# Designing an antibody Fv against a DUF6922 domain-containing protein

The target was a DUF6922 domain-containing protein from Bacteroidota, possibly a single domain of it.

Target sequence: MNTSLALRIEKALGLEEGTLMILQVYHEIREEKRKLSRKIKPDLSKLRPALFWDTSFENIDWVKHKLYVIDRVMQRGNEEEKKLINDFYELQEVSELNSIQ

Starting Fv, numbered sequentially along each chain: VH: DVQLQESGPSLVKPSQTLSLTCSVTGDSITRSGWSWIRKFPGNRLEYMGYVNSAGSTYYNPSLKSRISITRDTSKNQYYLDLNSVTTEDTATYYCANLLDDYWGQGTLVTVSA VL: DIVLTQSPATLSVTPGNSVSLSCRASQSVGRDLHWYQQKSHESPRLLIKYASTLESGIPSRFRGRGRGTRFRLSINSVETEDFGMYFCQQRQDNLPTFGGGTKLEIK

The predicted pose of the binder on its target:
Amino acid sequence: MNTSLALRIEKALGLEEGTLMILQVYHEIREEKRKLSRKIKPDLSKLRPALFWDTSFENIDWVKHKLYVIDRVMQRGNEEEKKLINDFYELQEVSELNSIQ
Amino acid sequence: DVQLQESGPSLVKPSQTLSLTCSVTGDSITRSGWSWIRKFPGNRLEYMGYVNSAGSTYYNPSLKSRISITRDTSKNQYYLDLNSVTTEDTATYYCANLLDDYWGQGTLVTVSA
Amino acid sequence: DIVLTQSPATLSVTPGNSVSLSCRASQSVGRDLHWYQQKSHESPRLLIKYASTLESGIPSRFRGRGRGTRFRLSINSVETEDFGMYFCQQRQDNLPTFGGGTKLEIK
């Protein structure tokens, strides 16, 4: 949406100047955060696919299904897999806090 | 948005094979695992089995000799076959993705002479 | 098989009051215990995953707790939309199992 169109719509609807552009910026920020989250993966070569027998290992959403991953690896993973997953989620949490601040 | 829909006969005679289809829209069935679950009269739920993204299956041991779960990835469907049914197989049958909490609406299948 | 025993079988409650539902496992399931709601003519809906984590979109009046073999679901200030069946489920093994259910009904 370009600025000229946004201003015309704002005037036609009686909105404060810039309202639509600000909403568009927040939407674009939210979409970019979503894309970055979907790219976040641990090193898959260090995890046995057999741990995740009930789904698709290659298509796990590692952010959305964090509890599923942690439960499976902490119960059935070897020590290196446990370390990998513990490090991955600690690093992910720190990175998300830093990107907000 | 992922949606699951069960289809098949509502009435099956004893000793026949109960065959159901789950049609999945909104995602490829190869990207997750998919289950069959049934609810008996009296509200008892029983997990029947799954098919995973690689096409590997697991079946409830109580059904192992009678159950088959298959899929057709080109139609984005997966199937339940339950052989040699009796009146005790009368239930509402659900297809489901337990990890993402997607369920079909359920289909009642009555087994009656 | 891991047997899940739910109690009570039926709870009668006046809207606005609070209730607690019990689920006991025949062996430890760690935290791999989940709670579902099923209203008449509807499919099950996940409320609580991994004993205590509220599923997205579920009201905060629902709370789960427990570990190992003993689990509870609490509903603070029951609303009319909460009446129906409640099931616990474990996924510790390859064979998920469900409890027998608790019916929550209006008093």
């Amino acid at each position: 949406m370009n600025t000229s169109l946004a201003l015309r719509i704002e005037k036609a609807l009686g909105l404060e100047e810039g309202t639509l552009m600000i909403l568009q910026v927040y939407h674009e920020i939210r979409e970019e955060k979503r894309k970055l989250s979907r790219k976040i993966k641990p090193d898959l070569s260090k995890l046995r696919p057999a741990l995740f027998w009930d789904t698709s290992f290659e298509n796990i959403d590692w952010v959305k299904h964090k509890l599923y991953v942690i439960d499976r690896v902490m119960q059935r993973g070897n020590e290196e897999e446990k370390k990998l997953i513990n490090d991955f989620y600690e690093l992910q949490e720190v990175s998300e806090l830093n990107s907000i601040q | 948005d992922v949606q699951l829909q069960e289809s098949g006969p509502s009435l099956v005679k004893p000793s026949q094979t109960l065959s159901l289809t789950c049609s999945v829209t909104g995602d490829s069935i190869t990207r997750s695992g998919w289950s069959w679950i049934r609810k008996f009269p009296g509200n008892r739920l029983e997990y029947m089995g799954y098919v995973n993204s690689a096409g590997s299956t697991y079946y409830n041991p109580s059904l192992k000799s009678r159950i088959s779960i298959t899929r057709d990835t080109s139609k984005n469907q997966y199937y339940l076959d339950l052989n040699s049914v009796t009146t005790e197989d009368t239930a509402t049958y659900y297809c489901a993705n337990l990890l993402d909490d997607y369920w079909g609406q359920g289909t009642l299948v009555t087994v009656s002479a | 098989d891991i047997v899940l025993t739910q109690s009570p079988a039926t709870l009668s409650v006046t809207p606005g009051n609070s209730v607690s539902l019990s689920c006991r496992a025949s062996q430890s399931v760690g935290r791999d215990l989940h709670w579902y709601q099923q209203k008449s003519h509807e499919s099950p809906r996940l409320l609580i995953k991994y004993a205590s984590t509220l599923e997205s979109g579920i009201p905060s009046r629902f709370r789960g707790r427990g570990r190992g073999t003993r689990f509870r679901l609490s509903i603070n200030s029951v609303e009319t939309e909460d009446f129906g069946m409640y099931f616990c489920q474990q996924r510790q093994d390859n064979l998920p199992t469900f409890g027998g259910g608790t019916k929550l009904e209006i008093k």

All structures and binding outcomes here came from computation, and none was measured.

## Around the target's W53 loop and Y68 helix

The first step, heavy-chain G33R+Y50T+L99V with light-chain D93E, came out far behind the starting design in the prediction. Heavy-chain Y50 had rested against target W53 and D54, and heavy-chain L99 against target T55, H65 and Y68. Heavy-chain G33 had just grazed target D54 and T55, as light-chain D93 had target R76. The variant could not be placed reliably, so its contacts were unknown. Shrinking two packing residues while adding an arginine beside the loop may have spoiled the fit. The starting Fv remained the working design.

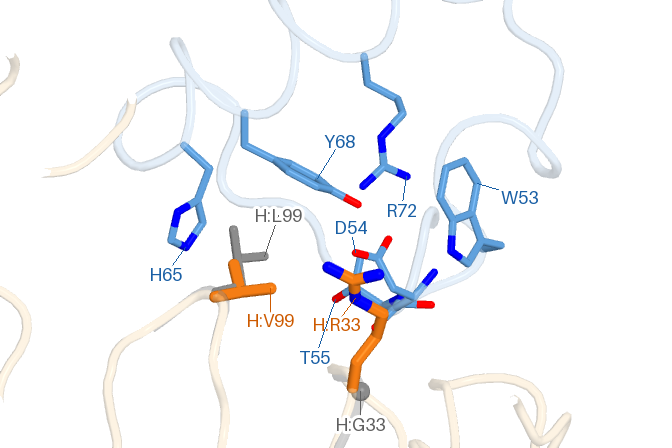
Heavy-chain G33R+L99V overlaid on the earlier pose, with old side chains in gray, new ones in orange, and target W53, D54, T55, H65, Y68 and R72 in blue. Only one of the repeated predictions is pictured each time, with dashes for its possible hydrogen bonds; some don't hold up in repeat predictions, and the text doesn't count them.

Heavy-chain N52S with light-chain N94D was predicted to weaken binding greatly. Both asparagines had hydrogen bonded to target W53, the heavy-chain one to its backbone while also lying against target D54. No dependable complex emerged. Serine may have been too short, or aspartate's charge unwelcome beside the tryptophan, but the two effects could not be separated.

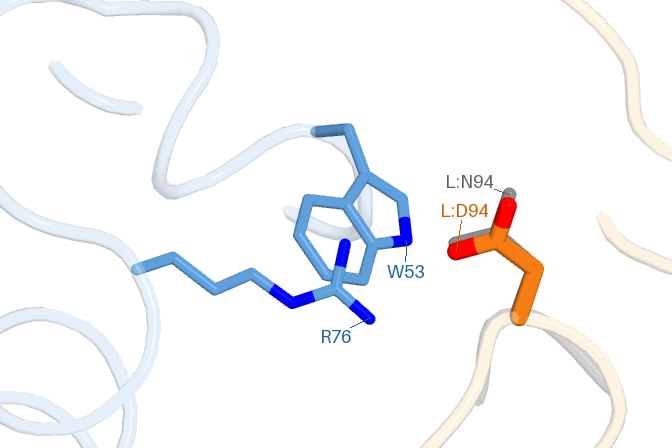
Light-chain N94D overlaid on the earlier pose, near target W53 and R76.

With heavy-chain S32Q+G33Y+N52K and light-chain N94S, computed binding went down sharply. This replaced the same two partners of target W53, along with heavy-chain S32, which had hydrogen bonded to target T55. The new arrangement was uncertain, though three larger side chains along one short loop could well have crowded it.

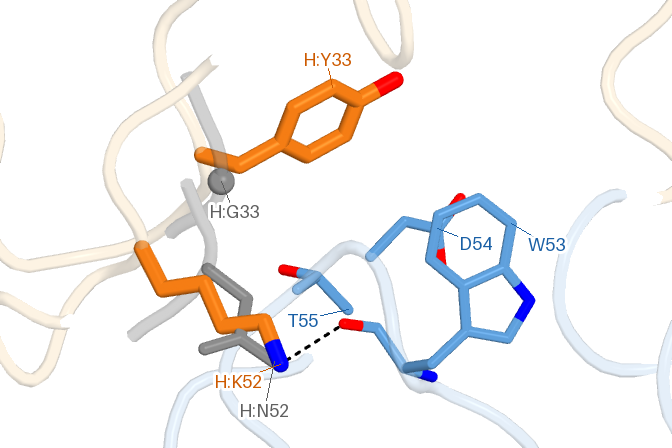
Heavy-chain G33Y+N52K beside target W53, D54 and T55.

Next, heavy-chain S53N with light-chain Y50N fell far behind in the prediction. The serine had hydrogen bonded to the backbone of target T55 and touched S56, while the tyrosine had covered L67, Y68 and D71 on the target helix. There was no trustworthy pose to inspect. Asparagine offers much less packing surface than an aromatic ring, but either substitution could have been responsible.

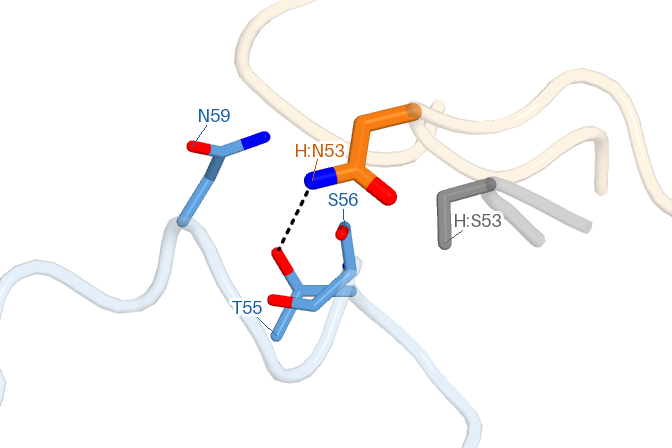
Heavy-chain S53N beside target T55, S56 and N59.

Light-chain D32I+Y50W sent computed binding steeply down. Light-chain D32 had sat near target D71, a pairing of like charges that isoleucine would remove. The variant had no reliable placement, so it is only an inference that the larger ring or the branched isoleucine fitted poorly against the helix where the tyrosine had lain.

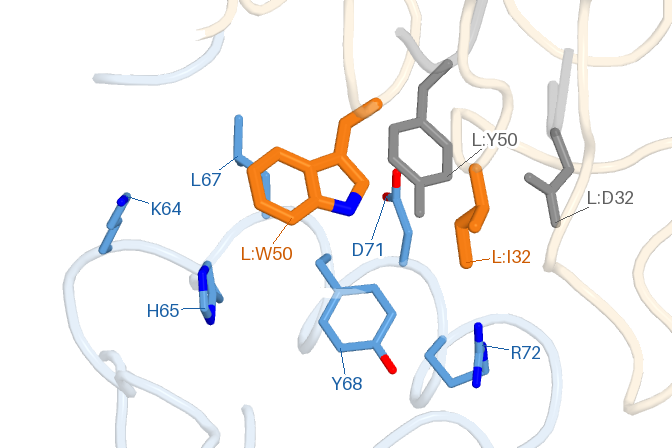
Light-chain D32I+Y50W with target K64, H65, L67, Y68, D71 and R72.

Heavy-chain L99G, on its own, was predicted to weaken binding severely. The leucine had reached both target T55 and the H65/Y68 patch, and without it the model found no convincing complex. Glycine probably left a gap between those parts of the target, and may also have loosened CDR-H3.

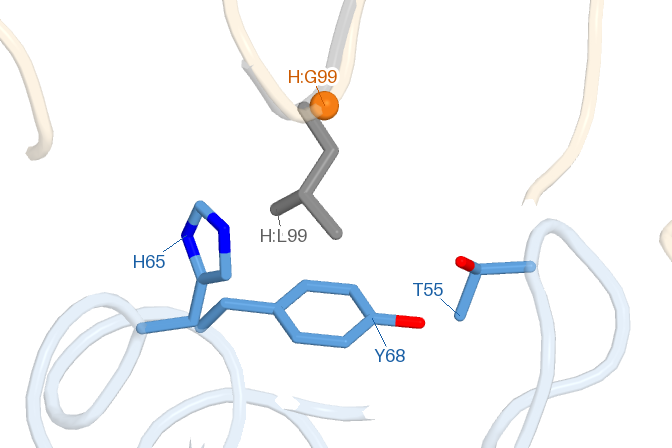
Heavy-chain L99G overlaid on the earlier pose, with target T55, H65 and Y68.

Heavy-chain R31L+G33K+S53K with light-chain T53Y came out a long way behind in the prediction. Heavy-chain R31 had hydrogen bonded to and leaned on target N59, heavy-chain S53 had held the target T55 backbone, and light-chain T53 had met target L67. New contacts could not be assigned. Lost hydrogen bonds and added bulk were both plausible causes, and the working design was still the starting Fv.

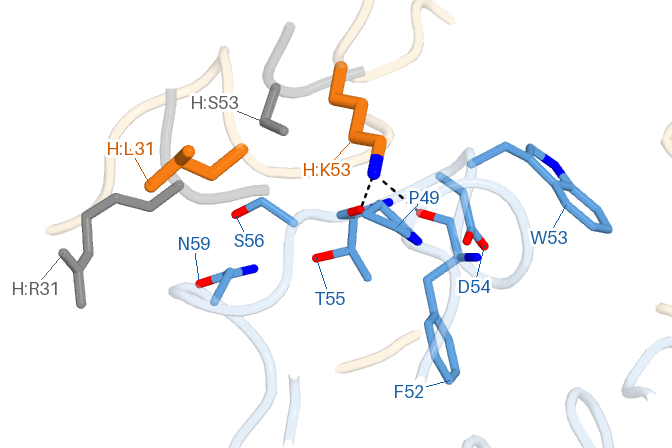
Heavy-chain R31L+S53K near target W53, D54, T55, S56 and N59.

## CDR-L1 and target D71

Light-chain D32S was predicted to strengthen binding, and it entered the working design. The aspartate had put a negative charge close to target D71, whereas the serine made only glancing contact with it. Relief of repulsion was therefore the likely explanation. The earlier isoleucine had removed that charge too, but it was bulkier, nonpolar and accompanied by light-chain Y50W, any of which could have masked the benefit.

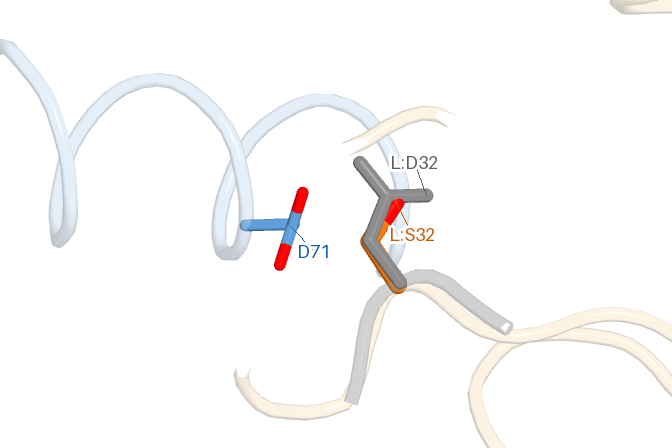
Light-chain D32S next to target D71.

## CDR-H1 and CDR-H2 along the target loop

Heavy-chain N52L drove computed binding far below that of the new working design and was dropped. The asparagine had hydrogen bonded to the backbone of target W53, which a leucine side chain cannot do. No credible pose was obtained, suggesting that in this sequence nothing made up for the loss.

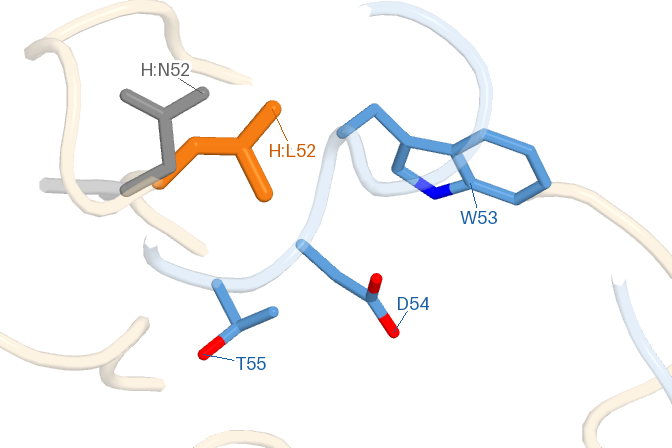
Heavy-chain N52L overlaid on the earlier pose, with target W53, D54 and T55.

Heavy-chain R31N+N52L+A54S+D101N came out ahead in the prediction, and all four substitutions were carried forward. This time heavy-chain L52 settled against target D54 and T55, and heavy-chain Y50 picked up a hydrogen bond to the target W53 backbone. Heavy-chain N31 only brushed target S56 and N59, giving up the arginine's hydrogen bond, but the backbone of heavy-chain T30 now bonded to N59. Heavy-chain S53 lost its contacts with target T55 and S56, and heavy-chain S54 and N101, like their predecessors, had no consistent contact.

The same leucine thus fared very differently in different company. The accompanying substitutions may have shifted the loops so that neighbours could take over the hydrogen bonds, but no single one could be credited.

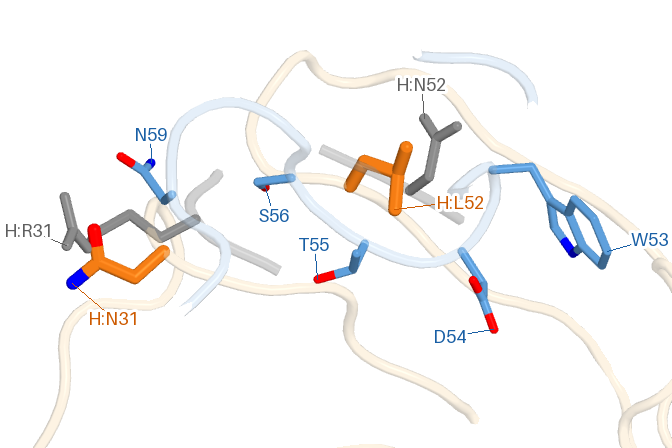
Heavy-chain R31N+N52L along target W53, D54, T55, S56 and N59.

## The target helix from L67 to R76, and the W53 loop

Light-chain T53M was predicted to weaken binding by a wide margin and was not kept. Threonine and methionine both lay against target L67, so the contacts did not explain the drop.

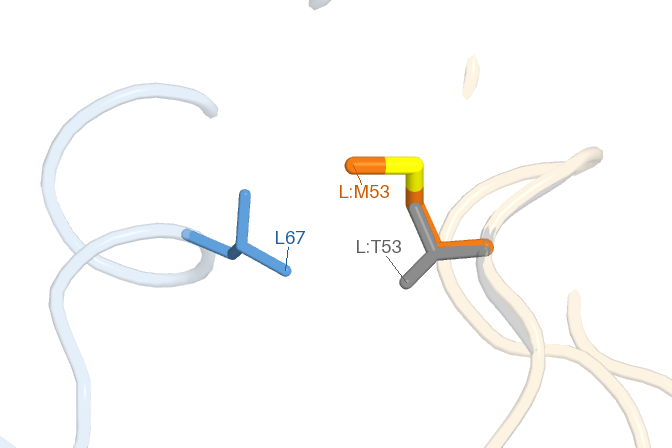
Light-chain T53M at target L67, with the earlier binder overlaid on the new pose.

Heavy-chain N31R+L52N with light-chain Q92F+L95N left computed binding about level, so the working design stayed. The two reversions restored the original contacts with target N59, W53 and D54, and heavy-chain S32 and S53 again hydrogen bonded to target T55. In exchange, the hydrogen bonds from heavy-chain T30 and Y50 and light-chain N94 disappeared. Light-chain F92 leaned on target Q75 and kept the backbone bond to target R76, while light-chain position 95 made no lasting contact either way. The target loop seemed to accept two alternative networks, although the light-chain substitutions blurred that comparison.

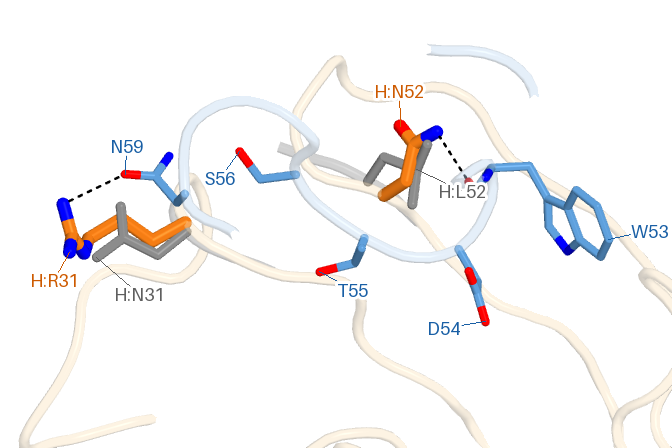
Heavy-chain N31R+L52N near target W53, D54, T55, S56 and N59, with the earlier binder overlaid on the new pose.

With light-chain G30S+Q92S, computed binding went up, and the pair joined the working design. Light-chain S30 sat against target Q75, which the glycine had hardly reached. Light-chain S92 added a hydrogen bond to Q75 while retaining the backbone bond to target R76. Nearby, light-chain S32 gained a hydrogen bond to target D71. Small hydroxyl side chains appeared to suit this polar face of the helix, though neither substitution was tested alone.

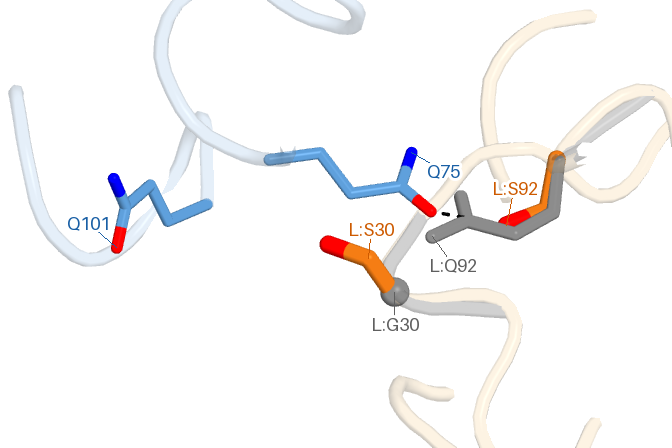
Light-chain G30S+Q92S near target Q75 and Q101, with the earlier binder overlaid on the new pose.

## CDR-H3 and its neighbours

Heavy-chain D100Y landed far behind the working design in the prediction. The aspartate had formed a salt bridge with target K64 and a hydrogen bond with target H65. The tyrosine variant could not be positioned with confidence, probably because a large neutral ring could not replace a compact, charge-matched group.

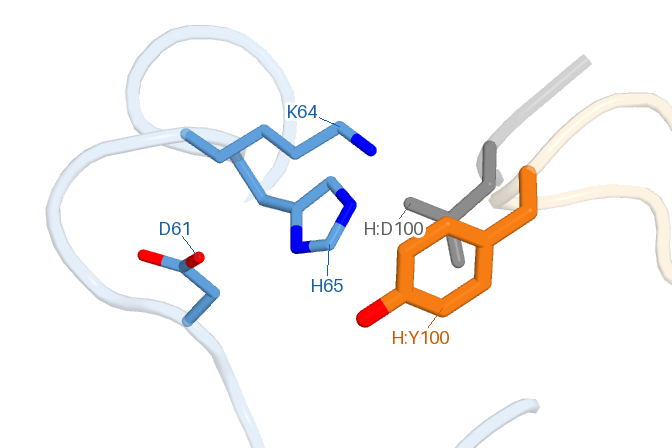
Heavy-chain D100Y near target D61, K64 and H65.

Heavy-chain L52F brought computed binding down heavily. Leucine had fitted against target D54 and T55, whereas phenylalanine gave no well-defined complex. Its rigid ring may have been too large for that spot, and it could not offer asparagine's hydrogen bond either.

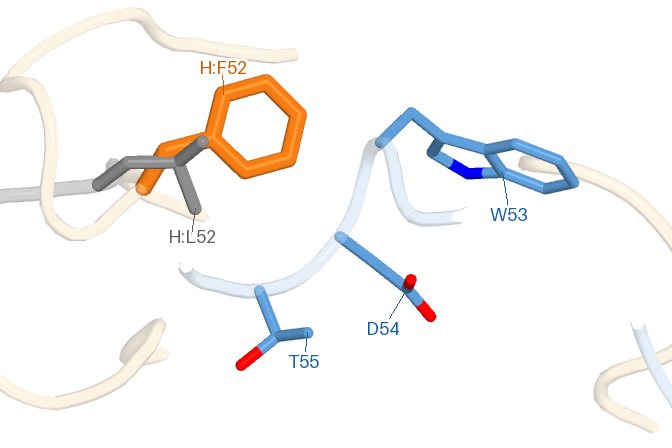
Heavy-chain L52F beside target W53, D54 and T55.

Heavy-chain N31L+L99N with light-chain S32F+D93E was predicted to weaken binding greatly and was discarded. Heavy-chain N31 and light-chain D93 had only skimmed the target, but heavy-chain L99 had nestled among target T55, H65 and Y68, and light-chain S32 had bonded to target D71. With no reliable pose, the cause stayed open. A polar group in the leucine's place and a bulky ring in the serine's were the likeliest suspects.

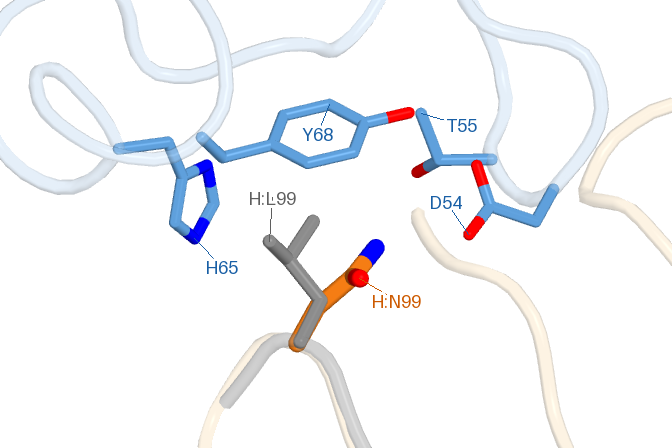
Heavy-chain L99N overlaid on the earlier pose, with target D54, T55, H65 and Y68.

## The whole interface

The best design carried heavy-chain R31N+N52L+A54S+D101N and light-chain G30S+D32S+Q92S. It came out far ahead of the starting Fv in the prediction, with a confidently modelled interface.

Its sequence: VH: DVQLQESGPSLVKPSQTLSLTCSVTGDSITNSGWSWIRKFPGNRLEYMGYVLSSGSTYYNPSLKSRISITRDTSKNQYYLDLNSVTTEDTATYYCANLLDNYWGQGTLVTVSA VL: DIVLTQSPATLSVTPGNSVSLSCRASQSVSRSLHWYQQKSHESPRLLIKYASTLESGIPSRFRGRGRGTRFRLSINSVETEDFGMYFCQQRSDNLPTFGGGTKLEIK

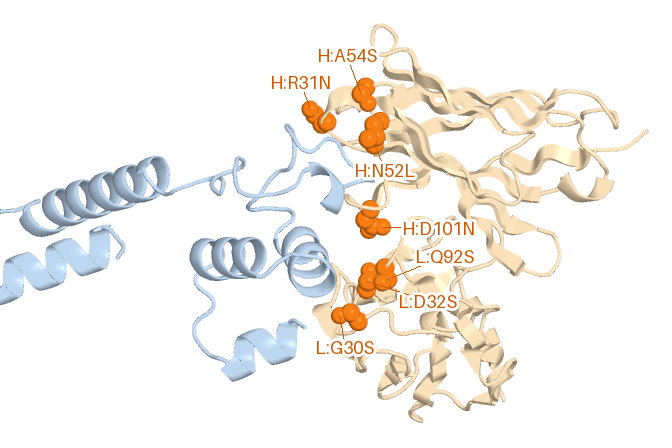
The whole final complex, with the target in pale blue, the binder in pale orange and side chains that differ from the start as orange spheres.

In CDR-H3, the predictions favored a hydrophobic leucine at heavy-chain 99 against target T55, H65 and Y68, and an acidic aspartate at heavy-chain 100 for target K64 and H65. Around target W53, they favored aromatic heavy-chain Y50 and the amide of light-chain N94, each supplying both packing and a hydrogen bond. Heavy-chain 52 could be asparagine, or leucine when its companion substitutions were present. Heavy-chain S53 and the T30 backbone completed that side with hydrogen bonds to target S56 and N59, respectively.

Along the helix, the preferred design kept light-chain Y50 over target L67, Y68 and D71, with compact light-chain T53 beside L67. Small, neutral serines at light-chain 30, 32 and 92 met target D71, Q75 and R76. Light-chain R31 and R67 also reached target Q101, but were never varied.

The predictions argued against a negative charge facing target D71, against stripping away heavy-chain L99, and against tyrosine at heavy-chain 100, phenylalanine at heavy-chain 52 or methionine at light-chain 53. Every variant that enlarged heavy-chain G33 or replaced either chain's Y50 also fell far behind, though always alongside other substitutions.